Side-chain requirements for a minibinder against a putative pre-16S rRNA nuclease

The target is a putative pre-16S rRNA nuclease from Actinomycetota, or possibly one domain of that protein.

Target sequence: MRSLGIDLGSKRVGVAMSDSSGTIASPLTVIVRGPNRAQDHKKIQQLIDEYEVDCVVVGMPISMSGKLGTAANSAQDEISEMRNTLTVPIYSYDERLTSKTANDSMIMANMKAQARRRIVDKIAAAVMLQGWLDHADRKKS

The starting design is a helical minibinder of 63 residues: QRKKERKRKELRRFMRFLRELAEEVEELLEDDDDGDDEEDRRFILKIMKFIVEEMERIMKLLQ

Backbone model:
């Protein structure tokens, strides 16, 4: 079962992909945000078609316990839009379950060096997706 | 079998991506002569640890 990991950033969307058996997550690409979300989601759908992806996993920033603010609400809205347009199931994954590395990536978000930012963008989705692949209860119903 | 060979080819492609990413991360570590940002260095080393762990997973699958 091939999965596509999505890290919803404000300027960029990080993309990772699993192998066909769902064992290894690897960085795939970064989508630079276009003029609207529909164009970003069309690019995601193109990847789904090209690699024959079976499902999408979207990382959810920060737990609901007190830091669930504007960023988490915006991610929920975008996930709802993706459910209306993408042709495969979409799961959300609480990044706190692998969260130390994902939170570190968000802390590094104000790094000045552009090269460092490119590295973080490539990895955040892969770290999230690998956590989801490794988690015993990964297809929560 | 053809499915097994396609999977091994895919794993070798992932290994190549990780090796290239590791090289980019090593360049970031060498470029930290500013020396005053231990949080950045510690975070970059965690990134390298993740890459190495993924490479080890792939090597086990290719065995």
């Amino acid at each position: 079962m091939r999965s596509l990991g999505i890290d919803l950033g404000s300027k960029r969307v990080g993309v990772a992909m699993s192998d066909s058996s769902g064992t290894i997550a690897s960085p795939l690409t970064v989508i630079v945000r276009g003029p609207n979300r529909a164009q970003d989601h069309k690019k995601i759908q193109q990847l789904i078609d090209e690699y024959e992806v079976d499902c999408v996993v979207v990382g959810m920033p920060i737990s609901m316990s007190g830091k669930l603010g504007t960023a988490a609400n915006s991610a929920q809205d975008e996930i709802s839009e993706m459910r209306n347009t993408l042709t495969v199931p979409i799961y959300s994954y609480d990044e706190r379950l692998t969260s130390k590395t994902a939170n570190d990536s968000m802390i590094m978000a104000n790094m000045k060096a552009q090269a460092r930012r490119r590295i973080v963008d490539k990895i955040a989705a892969a770290v999230m997706l690998q956590g989801w692949l490794d988690h015993a209860d990964r297809k929560k119903s | 079998q053809r499915k097994k060979e396609r999977k091994r080819k895919e794993l070798r492609r992932f290994m190549r991506f990780l090796r290239e990413l590791a090289e980019e991360v090593e360049e970031l570590l060498e470029d930290d002569d500013d020396g005053d940002d231990e949080e950045d260095r510690r975070f970059i080393l965690k990134i390298m640890k993740f890459i190495v762990e993924e490479m080890e997973r792939i090597m086990k699958l290719l065995q």

The binding site combines the target's strands and loops from Met17 to Leu28 with a largely helical surface running from Asp104 to Asp134. All structures and outcomes described here are computed from models of the interface, not measured. Each candidate is compared with the reference, meaning the best design so far, which is initially the starting design.

1. The first candidate carries F50I. The binder's Phe50, in helix 3, rests against target Ala126, Val127 and Gln130. With F50I introduced, the predicted affinity falls sharply, and the mutation is discarded. No reliable pose emerges. Isoleucine is hydrophobic too, but its short, branched side chain probably cannot cover the helical surface spanned by the flat ring.

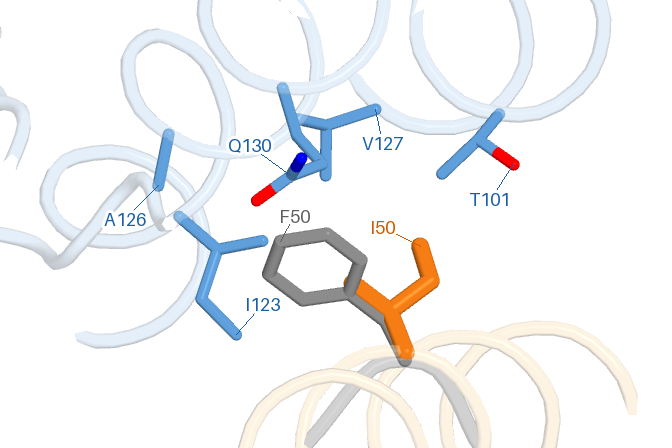
F50I overlaid on the reference pose near target Ala126, Val127 and Gln130, with the old side chain gray, the new one orange and target residues blue. The close-ups each come from a single predicted structure, whose polar contacts are dashed; the description keeps to bonds found in a majority of the models.

2. E10Q removes a charge from helix 1, where the binder's Glu10 forms a salt bridge with target Arg2, lies against Asp19 and hydrogen-bonds to the backbone of Ser20. Relative to the reference, E10Q is predicted to bind worse, so Glu10 stays. The complex cannot be modelled with confidence. Since glutamine is nearly the same size, the charge pairing with Arg2 is the likely loss.

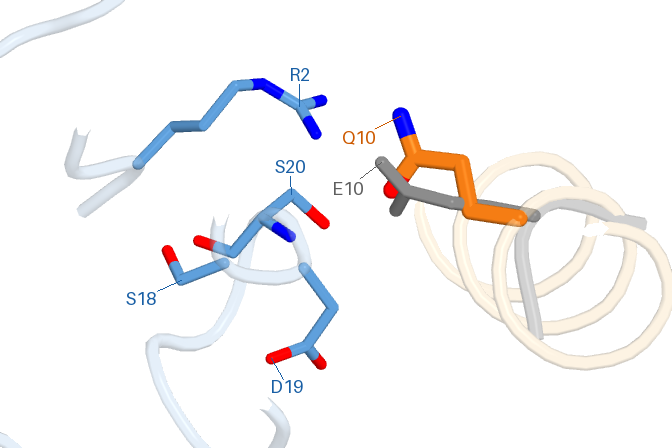
E10Q overlaid on the reference pose, beside target Arg2, Asp19 and Ser20.

3. L21N alters a helix 1 leucine that meets target Ile119 and Ile123. In the prediction, this mutation hurts binding severely and is dropped. The binder has no dependable placement. A polar amide facing these isoleucines would presumably give up water without finding hydrogen-bond partners.

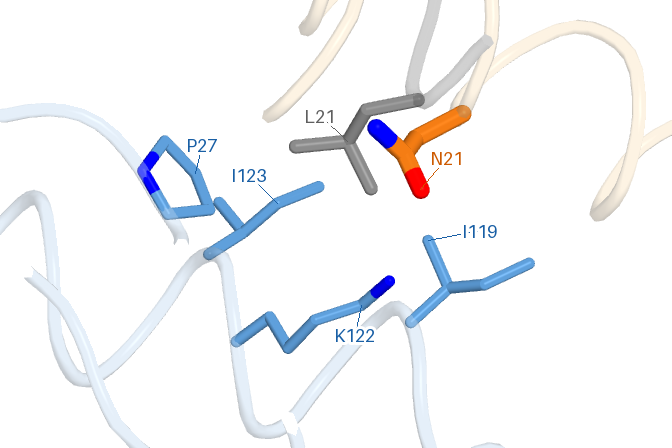
L21N with target Pro27, Ile119 and Ile123.

4. E54I replaces the helix 3 glutamate lying against target Gln130. The mutation appears to have no real effect on modelled binding, and the reference stands. Ile54 still touches Gln130. Binder Leu21 gains target Pro27, while losses elsewhere include the salt bridge from binder Glu24 to target Lys122. The negative charge at position 54 seems dispensable.

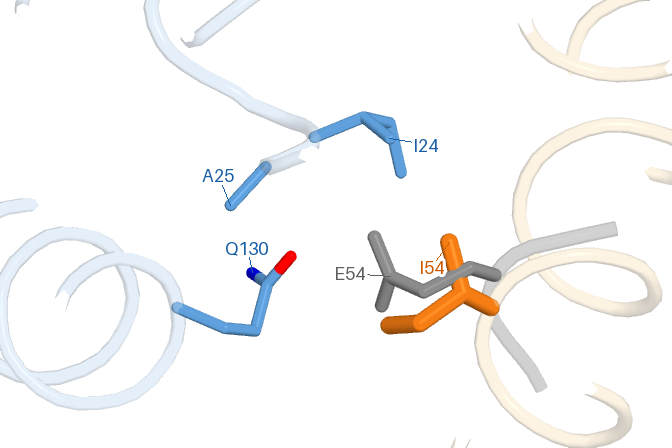
E54I with target Ile24, Ala25 and Gln130.

5. K7N shortens a helix 1 lysine that only grazes target Asp19 and Ser21. The variant's computed affinity is higher than that of the reference, which it replaces. Asn7 hydrogen-bonds to target Asp19 and Ser20, and binder Leu11 now settles against target Asp19 and Ile24. A short amide, able both to donate and to accept hydrogen bonds, probably fits this polar loop better than a long, mobile lysine.

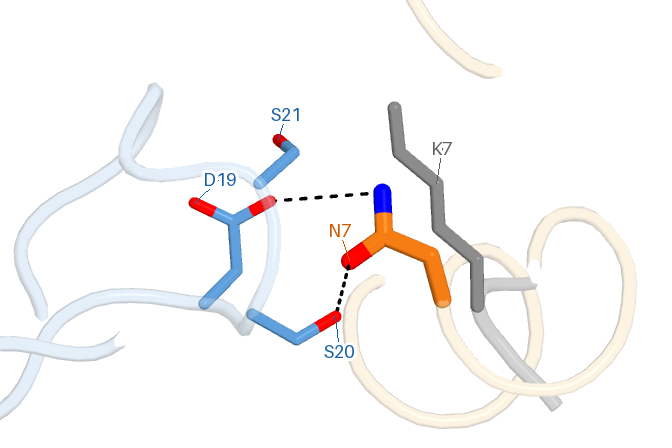
K7N beside target Asp19, Ser20 and Ser21.

6. F50L returns to the binder's Phe50, which now contacts target Ile123 as well as Ala126, Val127 and Gln130. With leucine introduced, predicted affinity drops steeply, and Phe50 is retained. No trustworthy pose is found. Leucine suits a helix better than isoleucine does, so their shared result points to the size and shape of the ring as what matters.

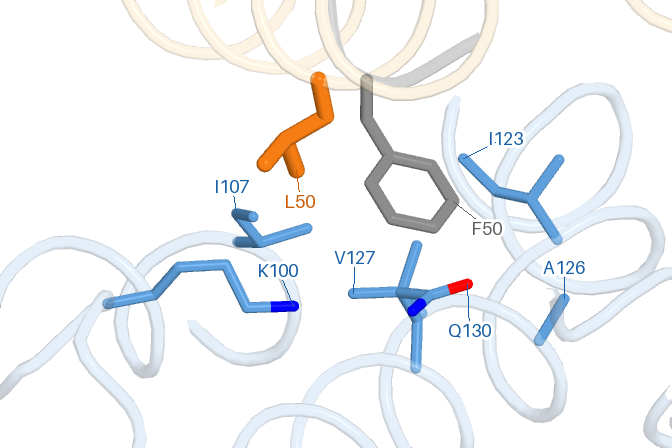
F50L among target Ile123, Ala126, Val127 and Gln130.

7. L21F+I44E+F50P changes three binder residues. Leu21 touches target Pro27, Ile119 and Ile123; Ile44, in helix 3, touches Arg116; and Phe50 covers the patch around Val127. Relative to the reference, the combination is expected to bind far worse and is rejected. Its pose is uncertain. Proline both removes the ring and tends to disrupt a helix, making F50P a plausible cause, although the effects cannot be separated.

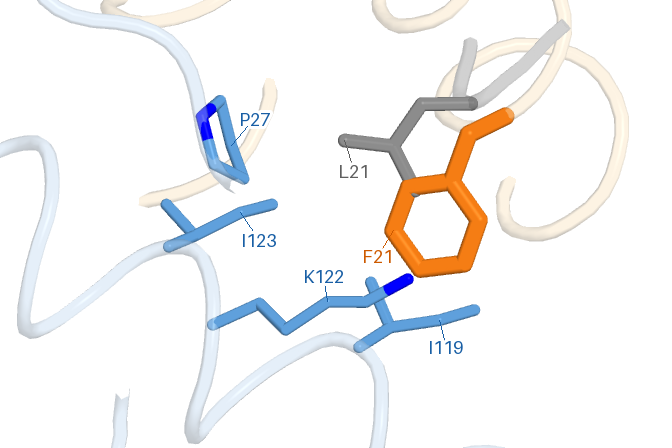
L21F overlaid on the reference pose, near target Pro27, Ile119 and Ile123.

8. E54Q converts the binder glutamate next to target Gln130 into its amide. By the calculation, this neither helps nor hurts binding appreciably, and Glu54 remains. Gln54 hydrogen-bonds to target Gln130 and the backbone of Ala25, and binder Asp37 gains a salt bridge with target Lys112. Such bonds may do little more than replace those otherwise made with water.

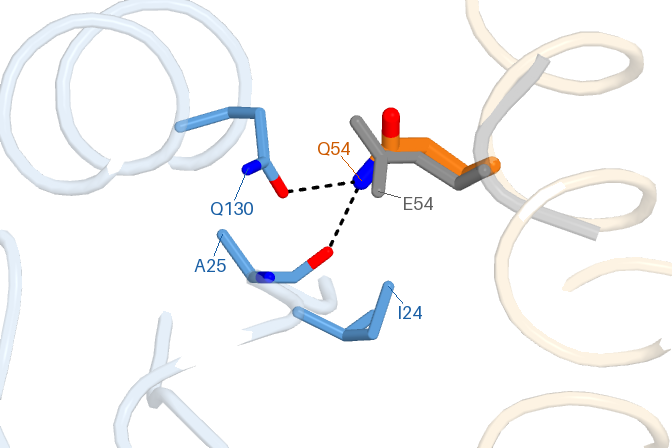
E54Q with target Ile24, Ala25 and Gln130.

9. L28M affects the far end of helix 1, where Leu28 leans on target Arg116 and Ile119. The mutation appears to improve predicted binding and joins K7N in the reference. Met28 keeps the same partners, while binder Ile51 loses touch with target Ile123. The contacts do not explain the gain, though a flexible, unbranched chain may fit this surface more comfortably.

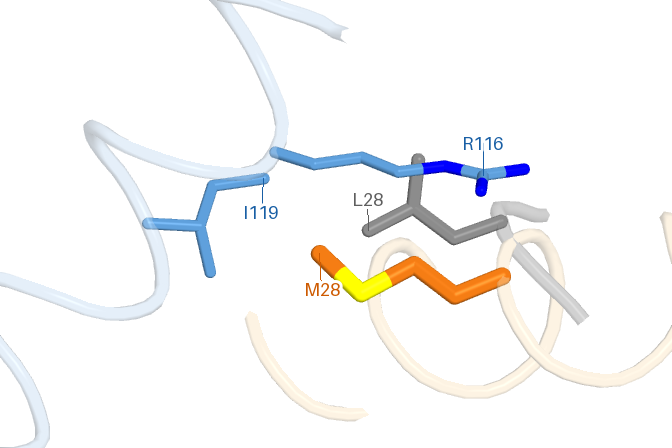
L28M against target Arg116 and Ile119.

10. I47Y puts a large aromatic residue in helix 3, where Ile47 contacts target Ile123. The variant's modelled affinity is much lower than that of the reference, and it is set aside. No convincing arrangement of the complex results. With the surrounding binder residues as they stand, the tyrosine may lack room.

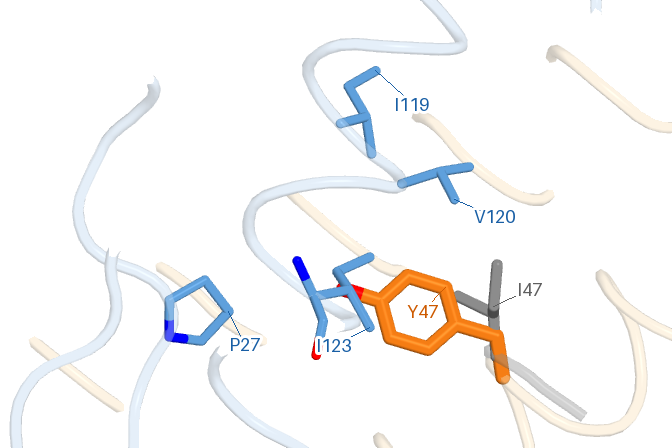
I47Y overlaid on the reference pose, near target Ile119, Val120 and Ile123.

11. R57D reverses a charge in helix 3. The binder's Arg57 lies along target Ile24 and Gln130 and forms a salt bridge with Asp134. With R57D introduced, predicted affinity falls markedly, so the arginine is kept. The binder can no longer be placed reliably. Aspartate probably lacks the reach for the same packing and brings a negative charge toward Asp134.

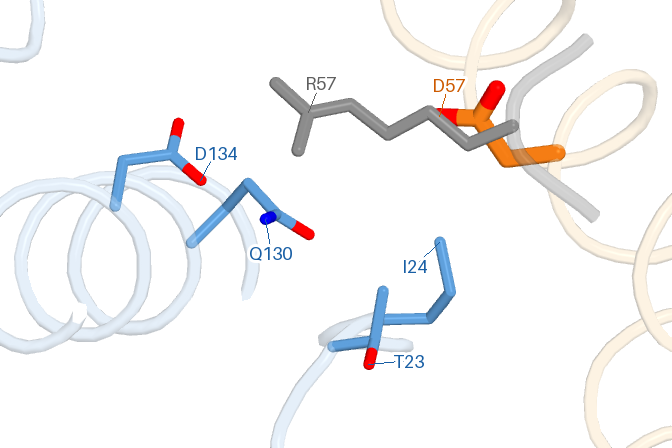
R57D with target Ile24, Gln130 and Asp134.

12. D40I replaces a helix 3 aspartate that just brushes target Ile107. Relative to the reference, D40I is predicted to bind better, and it is carried forward. Ile40 also makes only marginal contact with Ile107, and the new contact lies elsewhere, between binder Lys46 and target Ser99. Direct packing therefore explains little. Removing a charge beside a hydrophobic surface, or steadying the helix, may contribute.

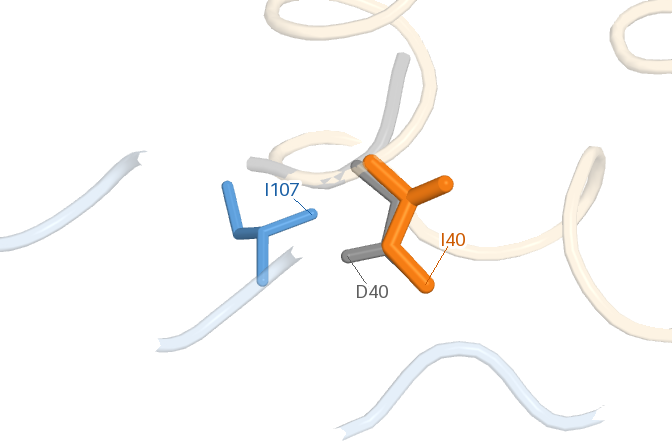
D40I near target Ile107.

13. V25L+F43M+I47Y alters residues facing the target's helices. Val25, in helix 1, scarcely reaches target Ile119 and Ile123. In helix 3, Phe43 contacts target Asp104, Ile107, Met108, Met111 and Val120, while Ile47 contacts Val120 and Ile123. The combination helps predicted binding, and all three mutations enter the reference. Leu25 now meets Ile123, and Met43 keeps the phenylalanine's partners except Met111, which binder Ile40 picks up. Tyr47 hydrogen-bonds to Asp104 and nestles among Met108, Val120, Ile123, Ala124 and Val127. The contrast with I47Y alone suggests that the slimmer Met43 makes room for the ring. However, V25L and the earlier D40I also distinguish the two cases, so no single mutation can take the credit.

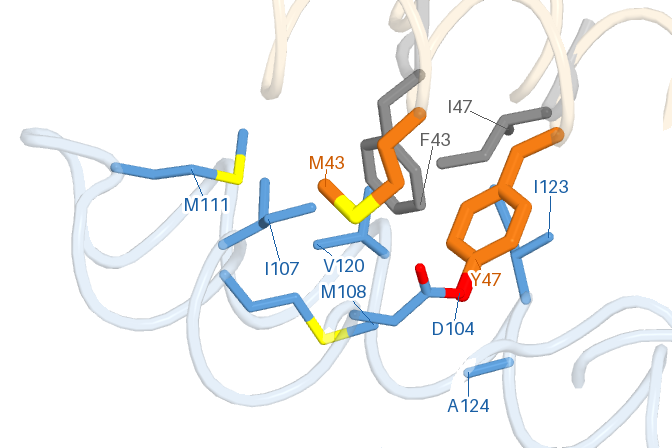
F43M+I47Y among target Asp104, Met108, Val120, Ile123 and Ala124.

14. The next candidate is K4R+L18N+E54Q. In helix 1, Lys4 has no persistent target contact and Leu18 rests on target Pro27; in helix 3, Glu54 adjoins target Gln130. Together the mutations appear to impair modelled binding greatly, and none is kept. The binder shifts, its Asn7 loses its hydrogen bonds to target Asp19 and Ser20, and its Arg13 approaches the like-charged target Arg2. Gln54 again bonds to target Ala25 and Gln130, but Asn18 only skims Ser26 and Pro27. Because E54Q was neutral earlier and Arg4 makes no lasting contact, L18N is the likeliest cause, though it is not tested alone.

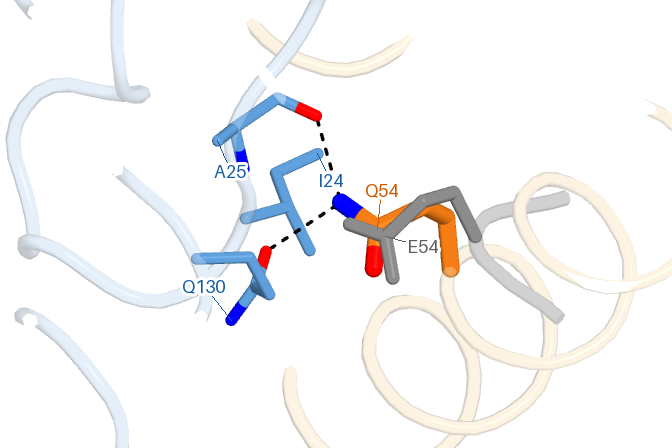
E54Q with target Ile24, Ala25 and Gln130.

15. F14H changes the helix 1 ring that spans target Met17, Ser18, Asp19, Ile24 and Ser26. The variant's predicted affinity is far below that of the reference, and Phe14 stays. His14 hydrogen-bonds to Ser26 but retains packing only with Ile24 and Ser26. Neighbouring contacts also go, including binder Leu11 with target Ile24 and binder Phe17 with target Pro27. The new bond apparently cannot compensate for a smaller, more polar ring.

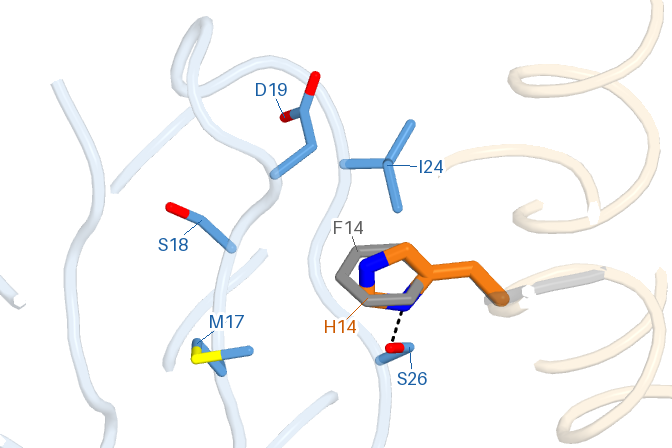
F14H with target Met17, Ser18, Asp19, Ile24 and Ser26.

16. D36G removes a side chain from the binder's acidic helix 2, where Asp36 has no stable contact with the target. With D36G introduced, computed affinity holds about steady, and the reference is unchanged. Gly36 likewise stays clear of the target, suggesting that this position contributes little to the interface.

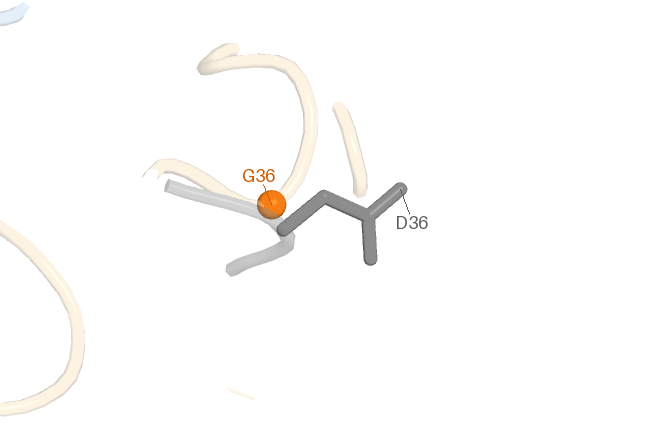
D36G, with no target residue close enough to be drawn.

17. D33E lengthens a helix 2 aspartate that touches target Lys112 and forms a salt bridge with it. Relative to the reference, D33E is expected to bind about the same and is not adopted. Glu33 remains against Lys112 without the salt bridge, so this particular ion pair may be worth little.

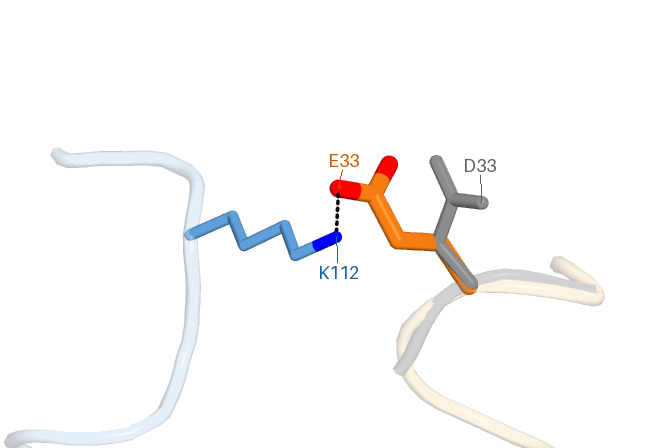
D33E beside target Lys112.

18. E54K reverses the charge of the binder glutamate adjoining target Gln130. The mutation is predicted to hurt binding badly and is rejected. No credible pose is obtained. As isoleucine and glutamine were each tolerated here, the added positive charge is a likelier cause than the loss of the acid. It may repel the binder's Arg57 and disturb its pairing with target Asp134.

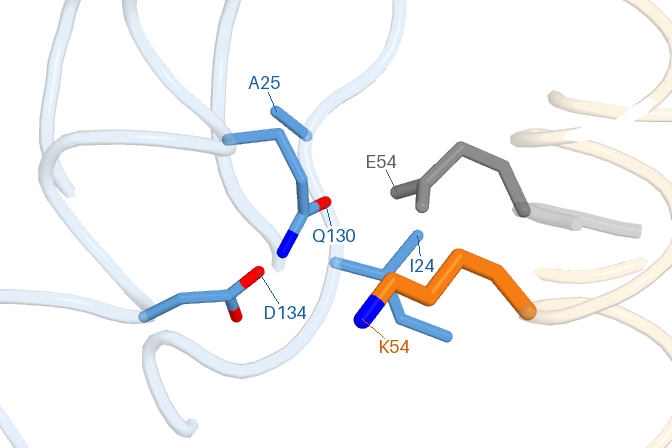
E54K with target Ala25, Gln130 and Asp134.

The best design overall is candidate 13, which carries K7N+V25L+L28M+D40I+F43M+I47Y. It is predicted to bind far better than the starting design, and its interface is modelled with confidence.

Final sequence: QRKKERNRKELRRFMRFLRELAEELEEMLEDDDDGDDEEIRRMILKYMKFIVEEMERIMKLLQ

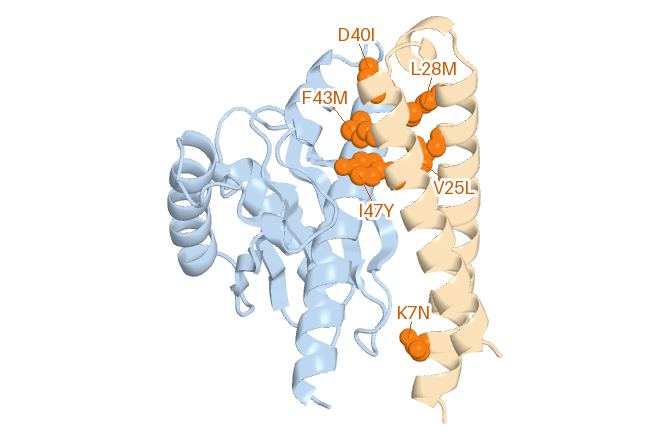
The final complex, with the target pale blue, the binder pale orange and the side chains that differ from the start shown as orange spheres.

Against the target's strands and loops, the predictions favor a small amide at binder position 7 for Asp19 and Ser20, an acid at 10 for Arg2, and phenylalanine at 14 across the surface around Ile24. Hydrophobic residues are preferred near target Pro27, at binder position 21 and probably at 18.

Against the target's helices, they favor phenylalanine at binder position 50 beside Val127, arginine at 57 for Asp134, methionine at 28 beside Arg116 and Ile119, and isoleucine at 40 near Ile107. Tyrosine at 47 can pack beside target Val120 while bonding to Asp104, but it is favored only in the design that also has Leu25 and Met43. Binder positions 33 and 36 tolerate the changes tried, and 54 accepts acidic or neutral residues. The models argue against smaller replacements for the rings at 14 and 50, a polar residue at 21, loss of the charge at 10, an acid at 57 and lysine at 54.